# A nanobody against the helical face of a hemerythrin-like protein

A glutamine, the second of an adjacent pair, stood out as polar but uncharged on a helical surface made largely of glutamates, lysines and aliphatic residues. That surface belonged to the target, a hemerythrin-like domain-containing protein from Pedobacter.

Target sequence: MTTTIEDNALHTELQELYLITKQWSADLKFISDETDILKKLTHQPLEPEIKEKHAVLFNTLEQQHSKLKLQVVHLLKKLAPLTYEPIKEIKLSLIEEHQLLKREMEEIMLAFHATKNKLLTHIPGK

Starting nanobody sequence: QVQLQESGGGLVQPGGSLRLSCAASGTNFRYLVLGWYRQAPGKERELVASISSAGITNYAESVEGRFTISRDNVKNTLYLQMNSLKPEDTAMYYCRDFYEDSWGQGTQVTVSS

A model of the two together, with the target as the first chain:
């Protein structure tokens, strides 16, 4: 195999995609851990309407998290071998998958922060 | 804050269909967590369906498979497609924004022969 500037650039790009995707795994763990803390802080007798609101917000966030965690794990499995194997090209479908997950990671981070802020308005002293 | 307006209710025969709409204004619709509630006479208001900003949906068991919640972030509109309607679905239907605790005024759905 001939080593070229293009080959080094491809490996550098793949390493960047891989490291970003690994960071997303850490971000999802952060969200999961913080959500568990939020559930404990907001677990107390509440009016039924407020209790239902909390359940909707937690359930939707947790379902979003679970879906995204599977997608991130799947992408990591695709990327890991490419970081140390000879490669000829980076498939467009892989780039598109990574870009889609980037948007979804941004969305869950926003949803997490909005949910956290809203839930904490009902807790004295926070 | 957010203002919500329901429409699309009416009288329909059992087995029929209706599509409810909820127009939202005064906020960034894309980031809202939204839902539909219903209240039959003499009963408490109940959650029918919810949809997150990412499109994650949840349904009450009584409507699962018959109702579909959806959103159009371009038109800032929440929808509830109701199929295979039953007399038990007769209620005032409300849309709700879970972040600001906003409610619409409601739209009546009546299912009778």
């Amino acid at each position: 195999m001939t080593t070229t500037i293009e080959d080094n650039a491809l490996h550098t790009e793949l390493q960047e995609l891989y490291l970003i995707t690994k960071q997303w795994s850490a971000d999802l763990k952060f969200i999961s851990d913080e959500t568990d803390i939020l559930k404990k802080l907001t677990h107390q007798p509440l009016e039924p309407e407020i209790k239902e609101k909390h359940a909707v917000l937690f359930n939707t966030l947790e379902q979003q998290h679970s879906k995204l965690k599977l997608q991130v794990v799947h992408l990591l499995k695709k990327l890991a071998p490419l970081t140390y194997e000879p490669i000829k090209e980076i498939k467009l479908s892989l780039i598109e998958e990574h870009q889609l997950l980037k948007r979804e990671m941004e969305e869950i981070m926003l949803a997490f922060h909005a949910t956290k802020n809203k839930l904490l308005t009902h807790i004295p002293g926070k | 804050q957010v203002q919500l307006q329901e429409s699309g209710g009416g009288l329909v025969q059992p087995g029929g269909s209706l599509r409810l709409s909820c127009a939202a204004s005064g906020t960034n619709f894309r980031y809202l967590v939204l839902g539909w509630y219903r209240q039959a006479p003499g009963k408490e208001r109940e959650l029918v369906a919810s949809i997150s900003s990412a499109g994650i949906t949840n349904y009450a068991e009584s409507v699962e498979g018959r109702f579909t919640i959806s959103r159009d972030n371009v038109k800032n509109t929440l929808y509830l497609q109701m199929n295979s309607l039953k007399p038990e679905d007769t209620a005032m239907y409300y849309c709700r924004d879970f972040y600001e605790d906003s409610w619409g005024q409601g739209t009546q759905v009546t299912v009778s022969s």

All structures and binding outcomes were computed, and none was checked by experiment. Residues were numbered sequentially along each chain, without an antibody numbering scheme. Each trial mutated the best design so far, called the reference, and was compared with it.

## The CDR loops

Trial 1 made p.Arg30Ala in the binder's CDR1. The starting design could not be placed reliably on the target, so the arginine had no assignable partners. The predicted binding call was a loss. The variant also lacked a dependable pose, leaving the cost of removing this long, positive side chain unexplained.

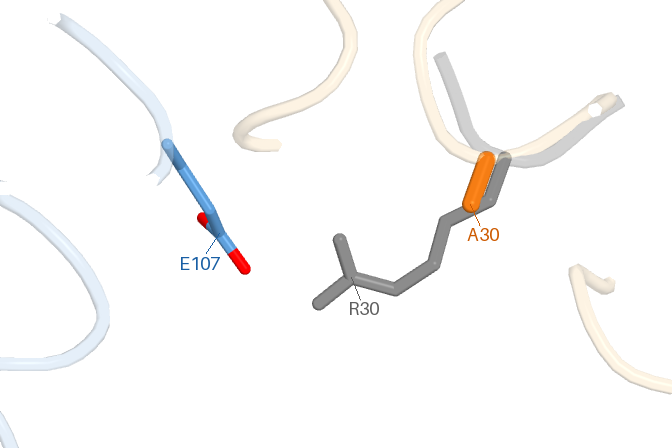
The p.Arg30Ala site with target Glu107, showing the old side chain in gray, the new one in orange and the target residue in blue. Dashes in these pictures mark polar contacts in a single prediction; only those that persist from model to model count as bonds in the text.

Trial 2, p.Arg96Val/p.Phe98Glu, removed a positive charge and an aromatic ring from CDR3, both without known contacts. The change seemed to hurt predicted binding. No reliable pose emerged, and the shift toward negative charge could not be separated from the loss of the ring.

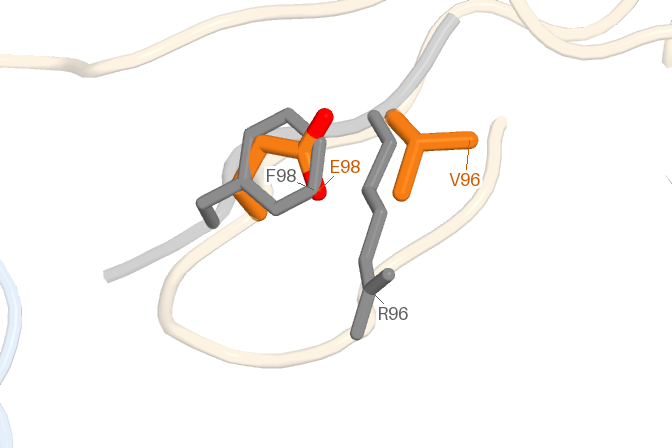
The p.Arg96Val/p.Phe98Glu sites, with the old binder laid onto the new pose and no target residue near enough to draw.

Trial 3 made the same unplaced loop more positive through p.Phe98Lys/p.Glu100Arg. The variant's modelled affinity appeared lower than that of the reference. Its placement remained uncertain, although this trial and the previous one shared a possible liability in exchanging the binder's Phe98 for a charged residue.

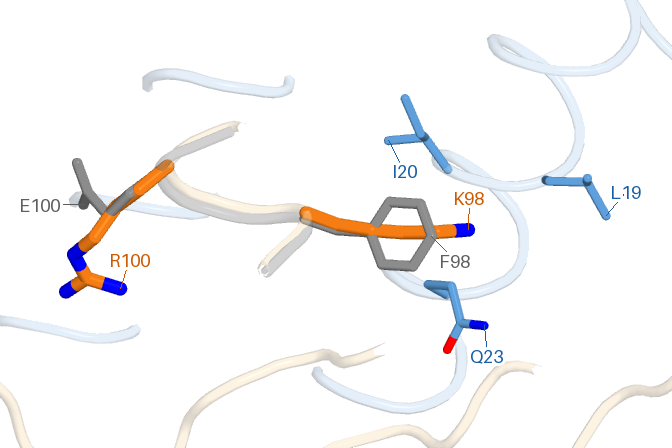
The p.Phe98Lys/p.Glu100Arg sites with target Leu19, Ile20 and Gln23, the old binder laid onto the new pose.

Trial 4, p.Ser50Asn/p.Tyr99Asn, put amides at CDR2 and CDR3 positions whose partners were unknown. The computed call was essentially no change, and the reference was kept. Without a trustworthy complex, neutral mutations could not be told apart from opposing ones.

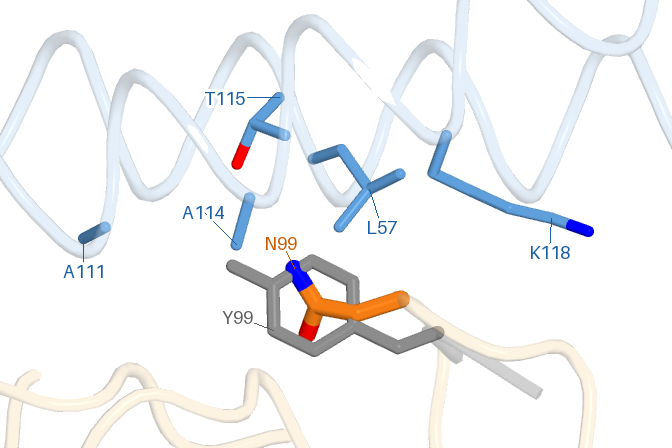
The p.Tyr99Asn site with target Leu57, Ala111, Ala114, Thr115 and Lys118.

Trial 5 lengthened an acidic CDR3 side chain, also without assigned partners, through p.Asp101Glu. This seemed to weaken predicted binding. The pose stayed unresolved, but since the charge was conserved, side-chain length or flexibility may have mattered.

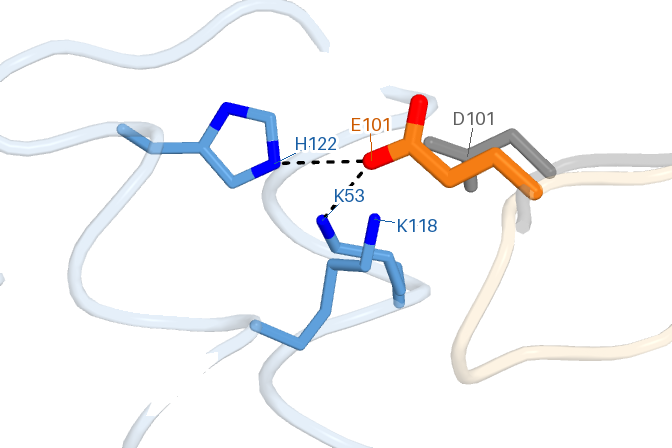
The p.Asp101Glu site with target Lys53, Lys118 and His122.

Trial 6, p.Tyr31Leu/p.Tyr99Asn, replaced tyrosines of undetermined role in CDR1 and CDR3. Expected affinity seemingly fell below that of the reference. There were again no dependable contacts to explain the result or to assign it to either mutation.

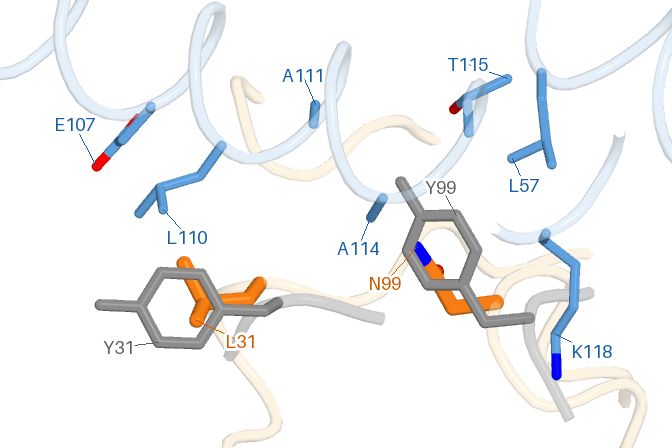
The p.Tyr31Leu/p.Tyr99Asn sites with target residues including Leu57, Glu107, Leu110 and Thr115.

## CDR2 and its neighbouring loops

Trial 7 enlarged a CDR2 alanine, which had no established contacts, through p.Ala54Leu. The predicted call was a gain, and the variant became the reference. The complex now had a credible pose, with the binder's Leu54 resting against target Gln64, Glu104 and Glu107. Glutamine and glutamate carry methylene groups beneath their polar tips, and leucine probably covered these better than alanine could.

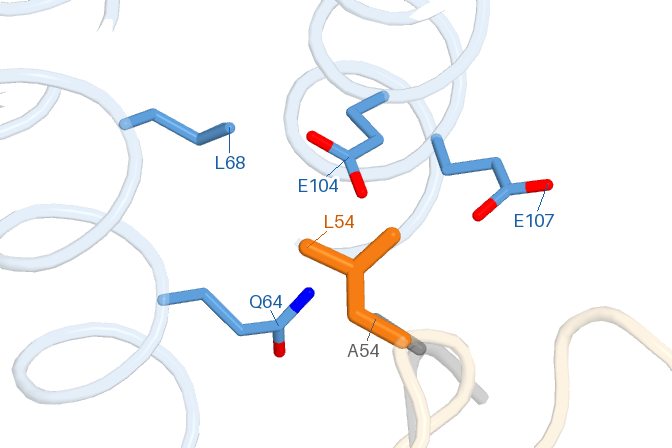
The p.Ala54Leu site with target Gln64, Leu68, Glu104 and Glu107.

Trial 8 tested p.Ser52Gly/p.Phe98Ser. In the reference, Ser52 of CDR2 lay against target Gln64, while Phe98 of CDR3 covered target Lys53, Val56 and Leu57. The change seemed to hurt predicted binding severely. The binder could no longer be placed reliably. Stripping a ring from a largely nonpolar patch was a plausible cause, though neither mutation was tested alone.

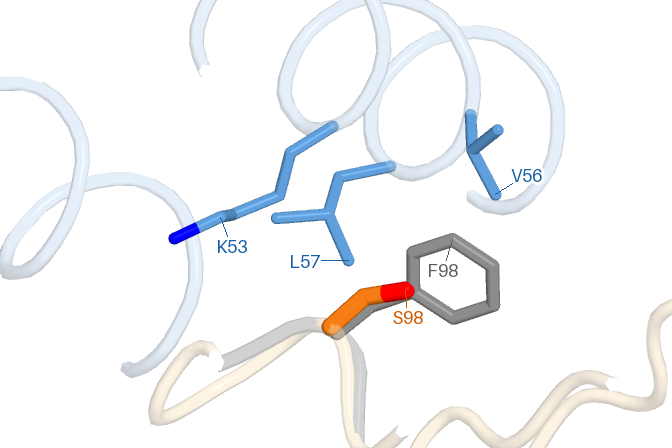
The p.Phe98Ser site with target Lys53, Val56 and Leu57, the variant laid onto the earlier design's pose.

Trial 9 made p.Tyr31Leu/p.Ser52Gly, altering the CDR1 tyrosine that touched target Glu107 and Leu110 and the serine beside target Gln64. Modelled affinity appeared far higher than that of the reference, and both mutations were carried forward. The new Leu31 kept contact with target Leu110, whereas Gly52 only grazed target Thr60 and Gln64. The backbone of binder Ser53 and Leu54 now hydrogen-bonded to Gln64, and Leu54 reached target Ile108, although binder Asp101 lost its salt bridge to target Lys118.

Glycine may have given CDR2 the room or flexibility to present its backbone to the glutamine amide. The credit nevertheless belonged to the pair, each member of which had earlier appeared in a losing combination.

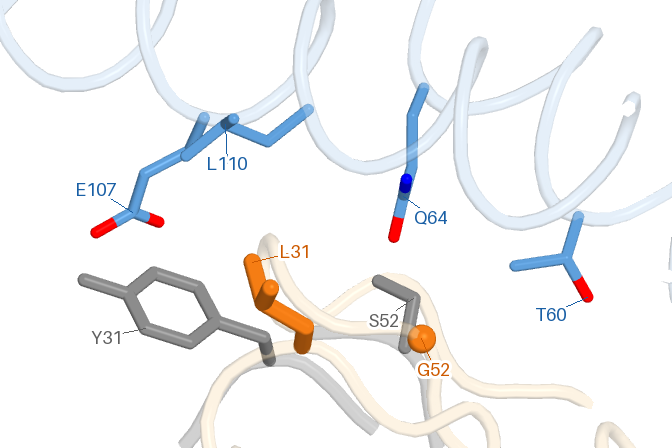
The p.Tyr31Leu/p.Ser52Gly sites with target Thr60, Gln64, Glu107 and Leu110.

## The CDR2 and CDR3 contact surfaces

Trial 10 introduced p.Ser53Asp/p.Glu100Tyr. The binder's Ser53 had bonded to target Gln64 through its backbone, and its Glu100 had formed a salt bridge with target Lys118. The computed call was a large loss. No credible pose remained. Aspartate may have been repelled by the acidic surface around target Glu107, while tyrosine could not replace the charge pairing, and either effect could have contributed.

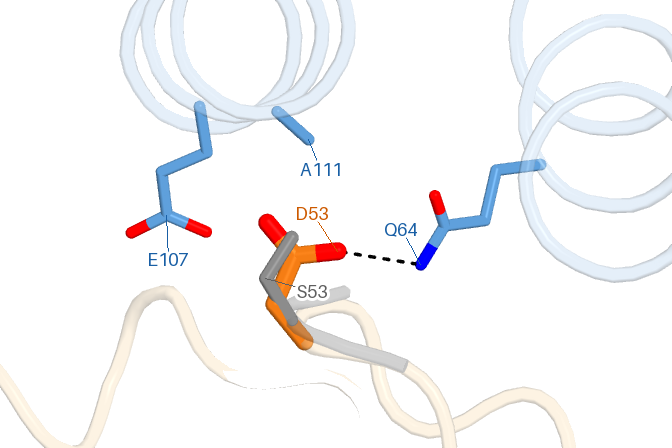
The p.Ser53Asp site with target Gln64, Glu107 and Ala111.

Trial 11, p.Ile56Tyr/p.Phe98Asn, changed a CDR2 isoleucine lying across target Gln63, Gln64 and Lys67, together with the ring over target Lys53, Val56 and Leu57. This seemed to do great harm to predicted binding. The variant had no dependable placement. Tyrosine may have crowded CDR2, or asparagine may have been too small and polar for the patch beneath CDR3.

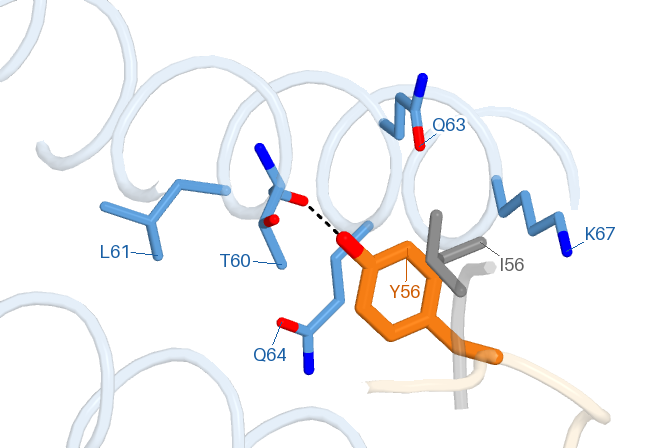
The p.Ile56Tyr site with target Thr60, Leu61, Gln63, Gln64 and Lys67.

Trial 12 made p.Asp101Gly, removing a CDR3 side chain that rested against target Lys53 and formed a salt bridge with it. Expected affinity seemingly dropped far below that of the reference. The pose became uncertain, probably reflecting the missing charge pair, a looser loop, or both. Since glutamate had also fared worse here in the starting design, the position appeared to favor the geometry of aspartate as well as its charge.

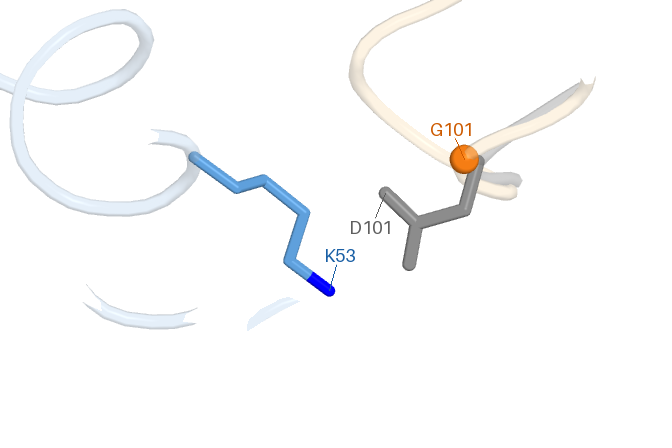
The p.Asp101Gly site with target Lys53, the variant laid onto the earlier design's pose.

## The patch between target Gln64 and Ile108

Trial 13 tested p.Leu54Ser. Besides its backbone bond to target Gln64, the leucine had nestled among that residue and target Leu68, Glu104, Glu107 and Ile108. The predicted call was a loss. Serine touched only Gln64, and the backbone bonds from binder positions 53 and 54 disappeared. Binder Val33 and Ile56 parted from target Thr60 and Lys67, respectively, while binder Leu47 gained contact with target Glu52. These scattered changes suggested that the leucine helped to seat the whole binder.

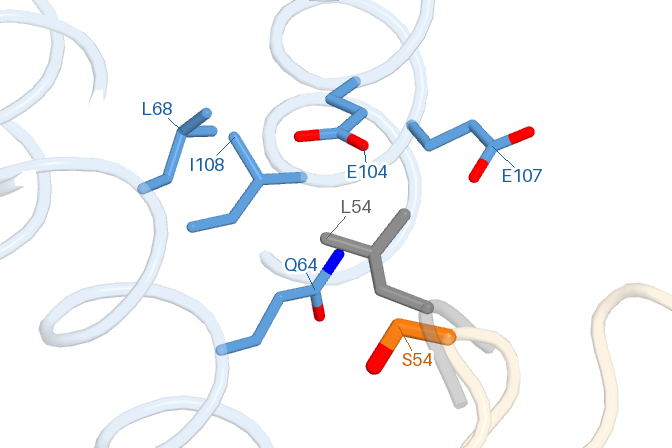
The p.Leu54Ser site with target Gln64, Leu68, Glu104, Glu107 and Ile108.

Trial 14, p.Leu54Asn, placed a polar side chain of roughly leucine's size among the same partners. It seemed to hurt modelled binding greatly. Asparagine retained only packing against target Gln64; the backbone bonds were again lost, as was the contact of binder Ile56 with target Lys67. Binder Arg96 met target Lys53 and binder Asp101 paired with target Lys118, but these gains did not compensate. Position 54 therefore appeared to need nonpolar surface as well as bulk.

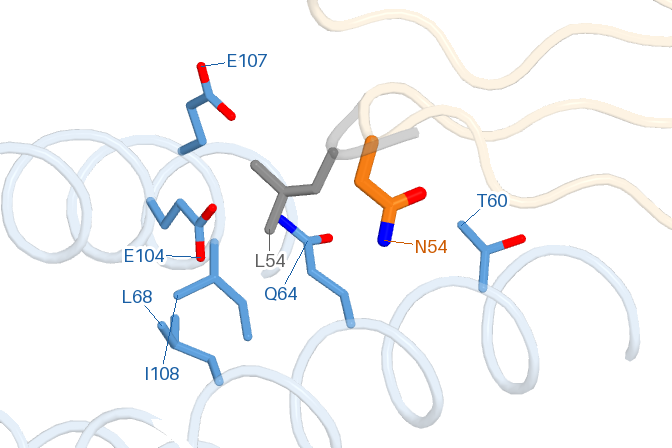
The p.Leu54Asn site with target Thr60, Gln64, Leu68, Glu104, Glu107 and Ile108.

## Packing around target Leu57 and Leu68

Trial 15 made p.Tyr99Leu in CDR3. The tyrosine had lain against target Leu57, Ala114, Thr115 and Lys118, with a hydrogen bond to Thr115. Predicted affinity appeared higher, and the variant became the reference. Leucine touched only Leu57 and Thr115, and binder Leu54 lost contact with target Glu104. The reduced contacts did not explain the gain, although a smaller aliphatic side chain may have fitted between the helices with less strain.

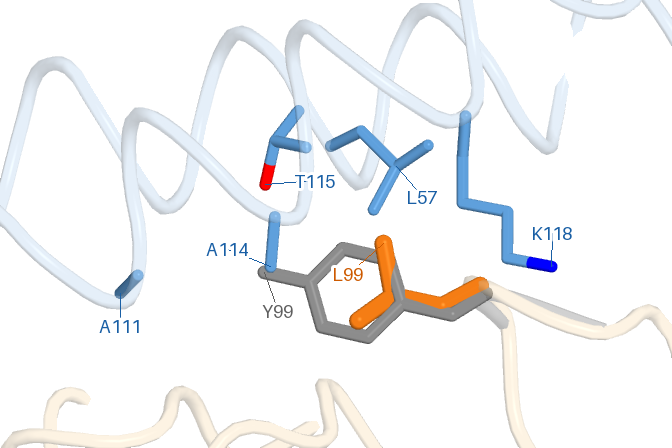
The p.Tyr99Leu site with target Leu57, Ala111, Ala114, Thr115 and Lys118.

Trial 16 applied a similar exchange, p.Phe98Leu, to the adjacent ring over target Lys53, Val56 and Leu57. The computed call was a loss. Leucine held Lys53 and Val56 but no longer reached Leu57, and a new salt bridge from binder Arg96 to target Glu52 did not make up the difference. The patch probably required the reach and breadth of phenylalanine in addition to its hydrophobicity.

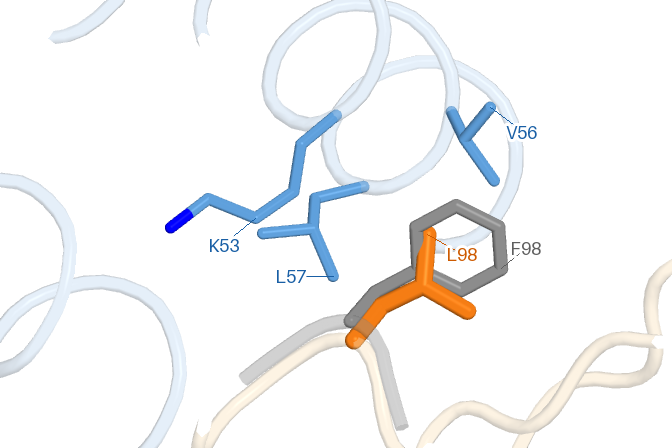
The p.Phe98Leu site with target Lys53, Val56 and Leu57.

Trial 17 repeated p.Leu54Ser in the reference carrying Leu99, where binder Leu54 touched target Gln64, Leu68, Glu107 and Ile108 and kept its backbone bond. The change seemed to impair predicted binding. As before, serine touched only Gln64, the CDR2 backbone bonds vanished, and binder Val33 and Ile56 left target Thr60 and Lys67 while binder Leu47 met target Glu52. The preference for leucine at position 54 thus appeared to hold with either residue at position 99.

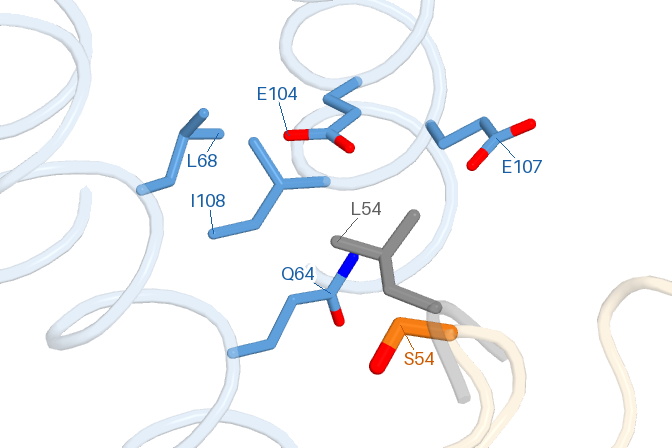
The p.Leu54Ser site amid target Gln64, Leu68, Glu104, Glu107 and Ile108.

## The interface as a whole

The best design overall came from trial 15 and carried p.Tyr31Leu/p.Ser52Gly/p.Ala54Leu/p.Tyr99Leu. Its predicted binding was far better than that of the starting design, and its interface was modelled with confidence.

Final nanobody sequence: QVQLQESGGGLVQPGGSLRLSCAASGTNFRLLVLGWYRQAPGKERELVASIGSLGITNYAESVEGRFTISRDNVKNTLYLQMNSLKPEDTAMYYCRDFLEDSWGQGTQVTVSS

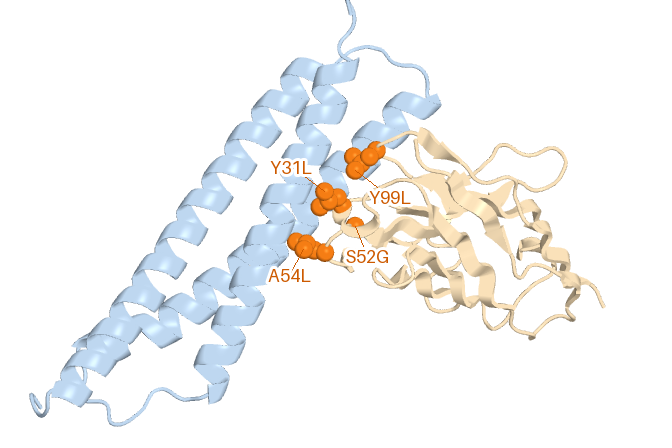
The whole final complex, with the target in pale blue, the binder in pale orange and the side chains that differ from the start as orange spheres.

The predictions favored a binder that spanned the target's helices with nonpolar side chains and offered its backbone to target Gln64. In CDR2, this meant leucine at position 54, reaching target Leu68 and Ile108, with backbone hydrogen bonds from positions 53 and 54. Glycine at 52 was favored together with leucine at 31. In CDR3, the preferred residues were phenylalanine at 98 over target Lys53, Val56 and Leu57, leucine rather than tyrosine at 99, and aspartate at 101 opposite Lys53.

Salt bridges also joined binder Arg30 to target Glu107 and binder Glu100 to target Lys118, and binder Ile56 lay across target Gln63, Gln64 and Lys67, although of these only Arg30 was mutated alone. Untested contacts completed the surface: binder Val33 rested on target Leu57 and Thr60, while framework Tyr37 and CDR2 Asn58 hydrogen-bonded to target Glu52 and Gln63, respectively.

The predictions argued against small or polar residues at binder position 54, removal of the ring at 98, alanine at 30, and glycine or glutamate at 101. Aspartate at 53 and tyrosine at 56 or 100 were suspect, but only from paired mutations. New salt bridges elsewhere did not offset lost packing at positions 54 and 98, so the predictions favored preserving that nonpolar fit first.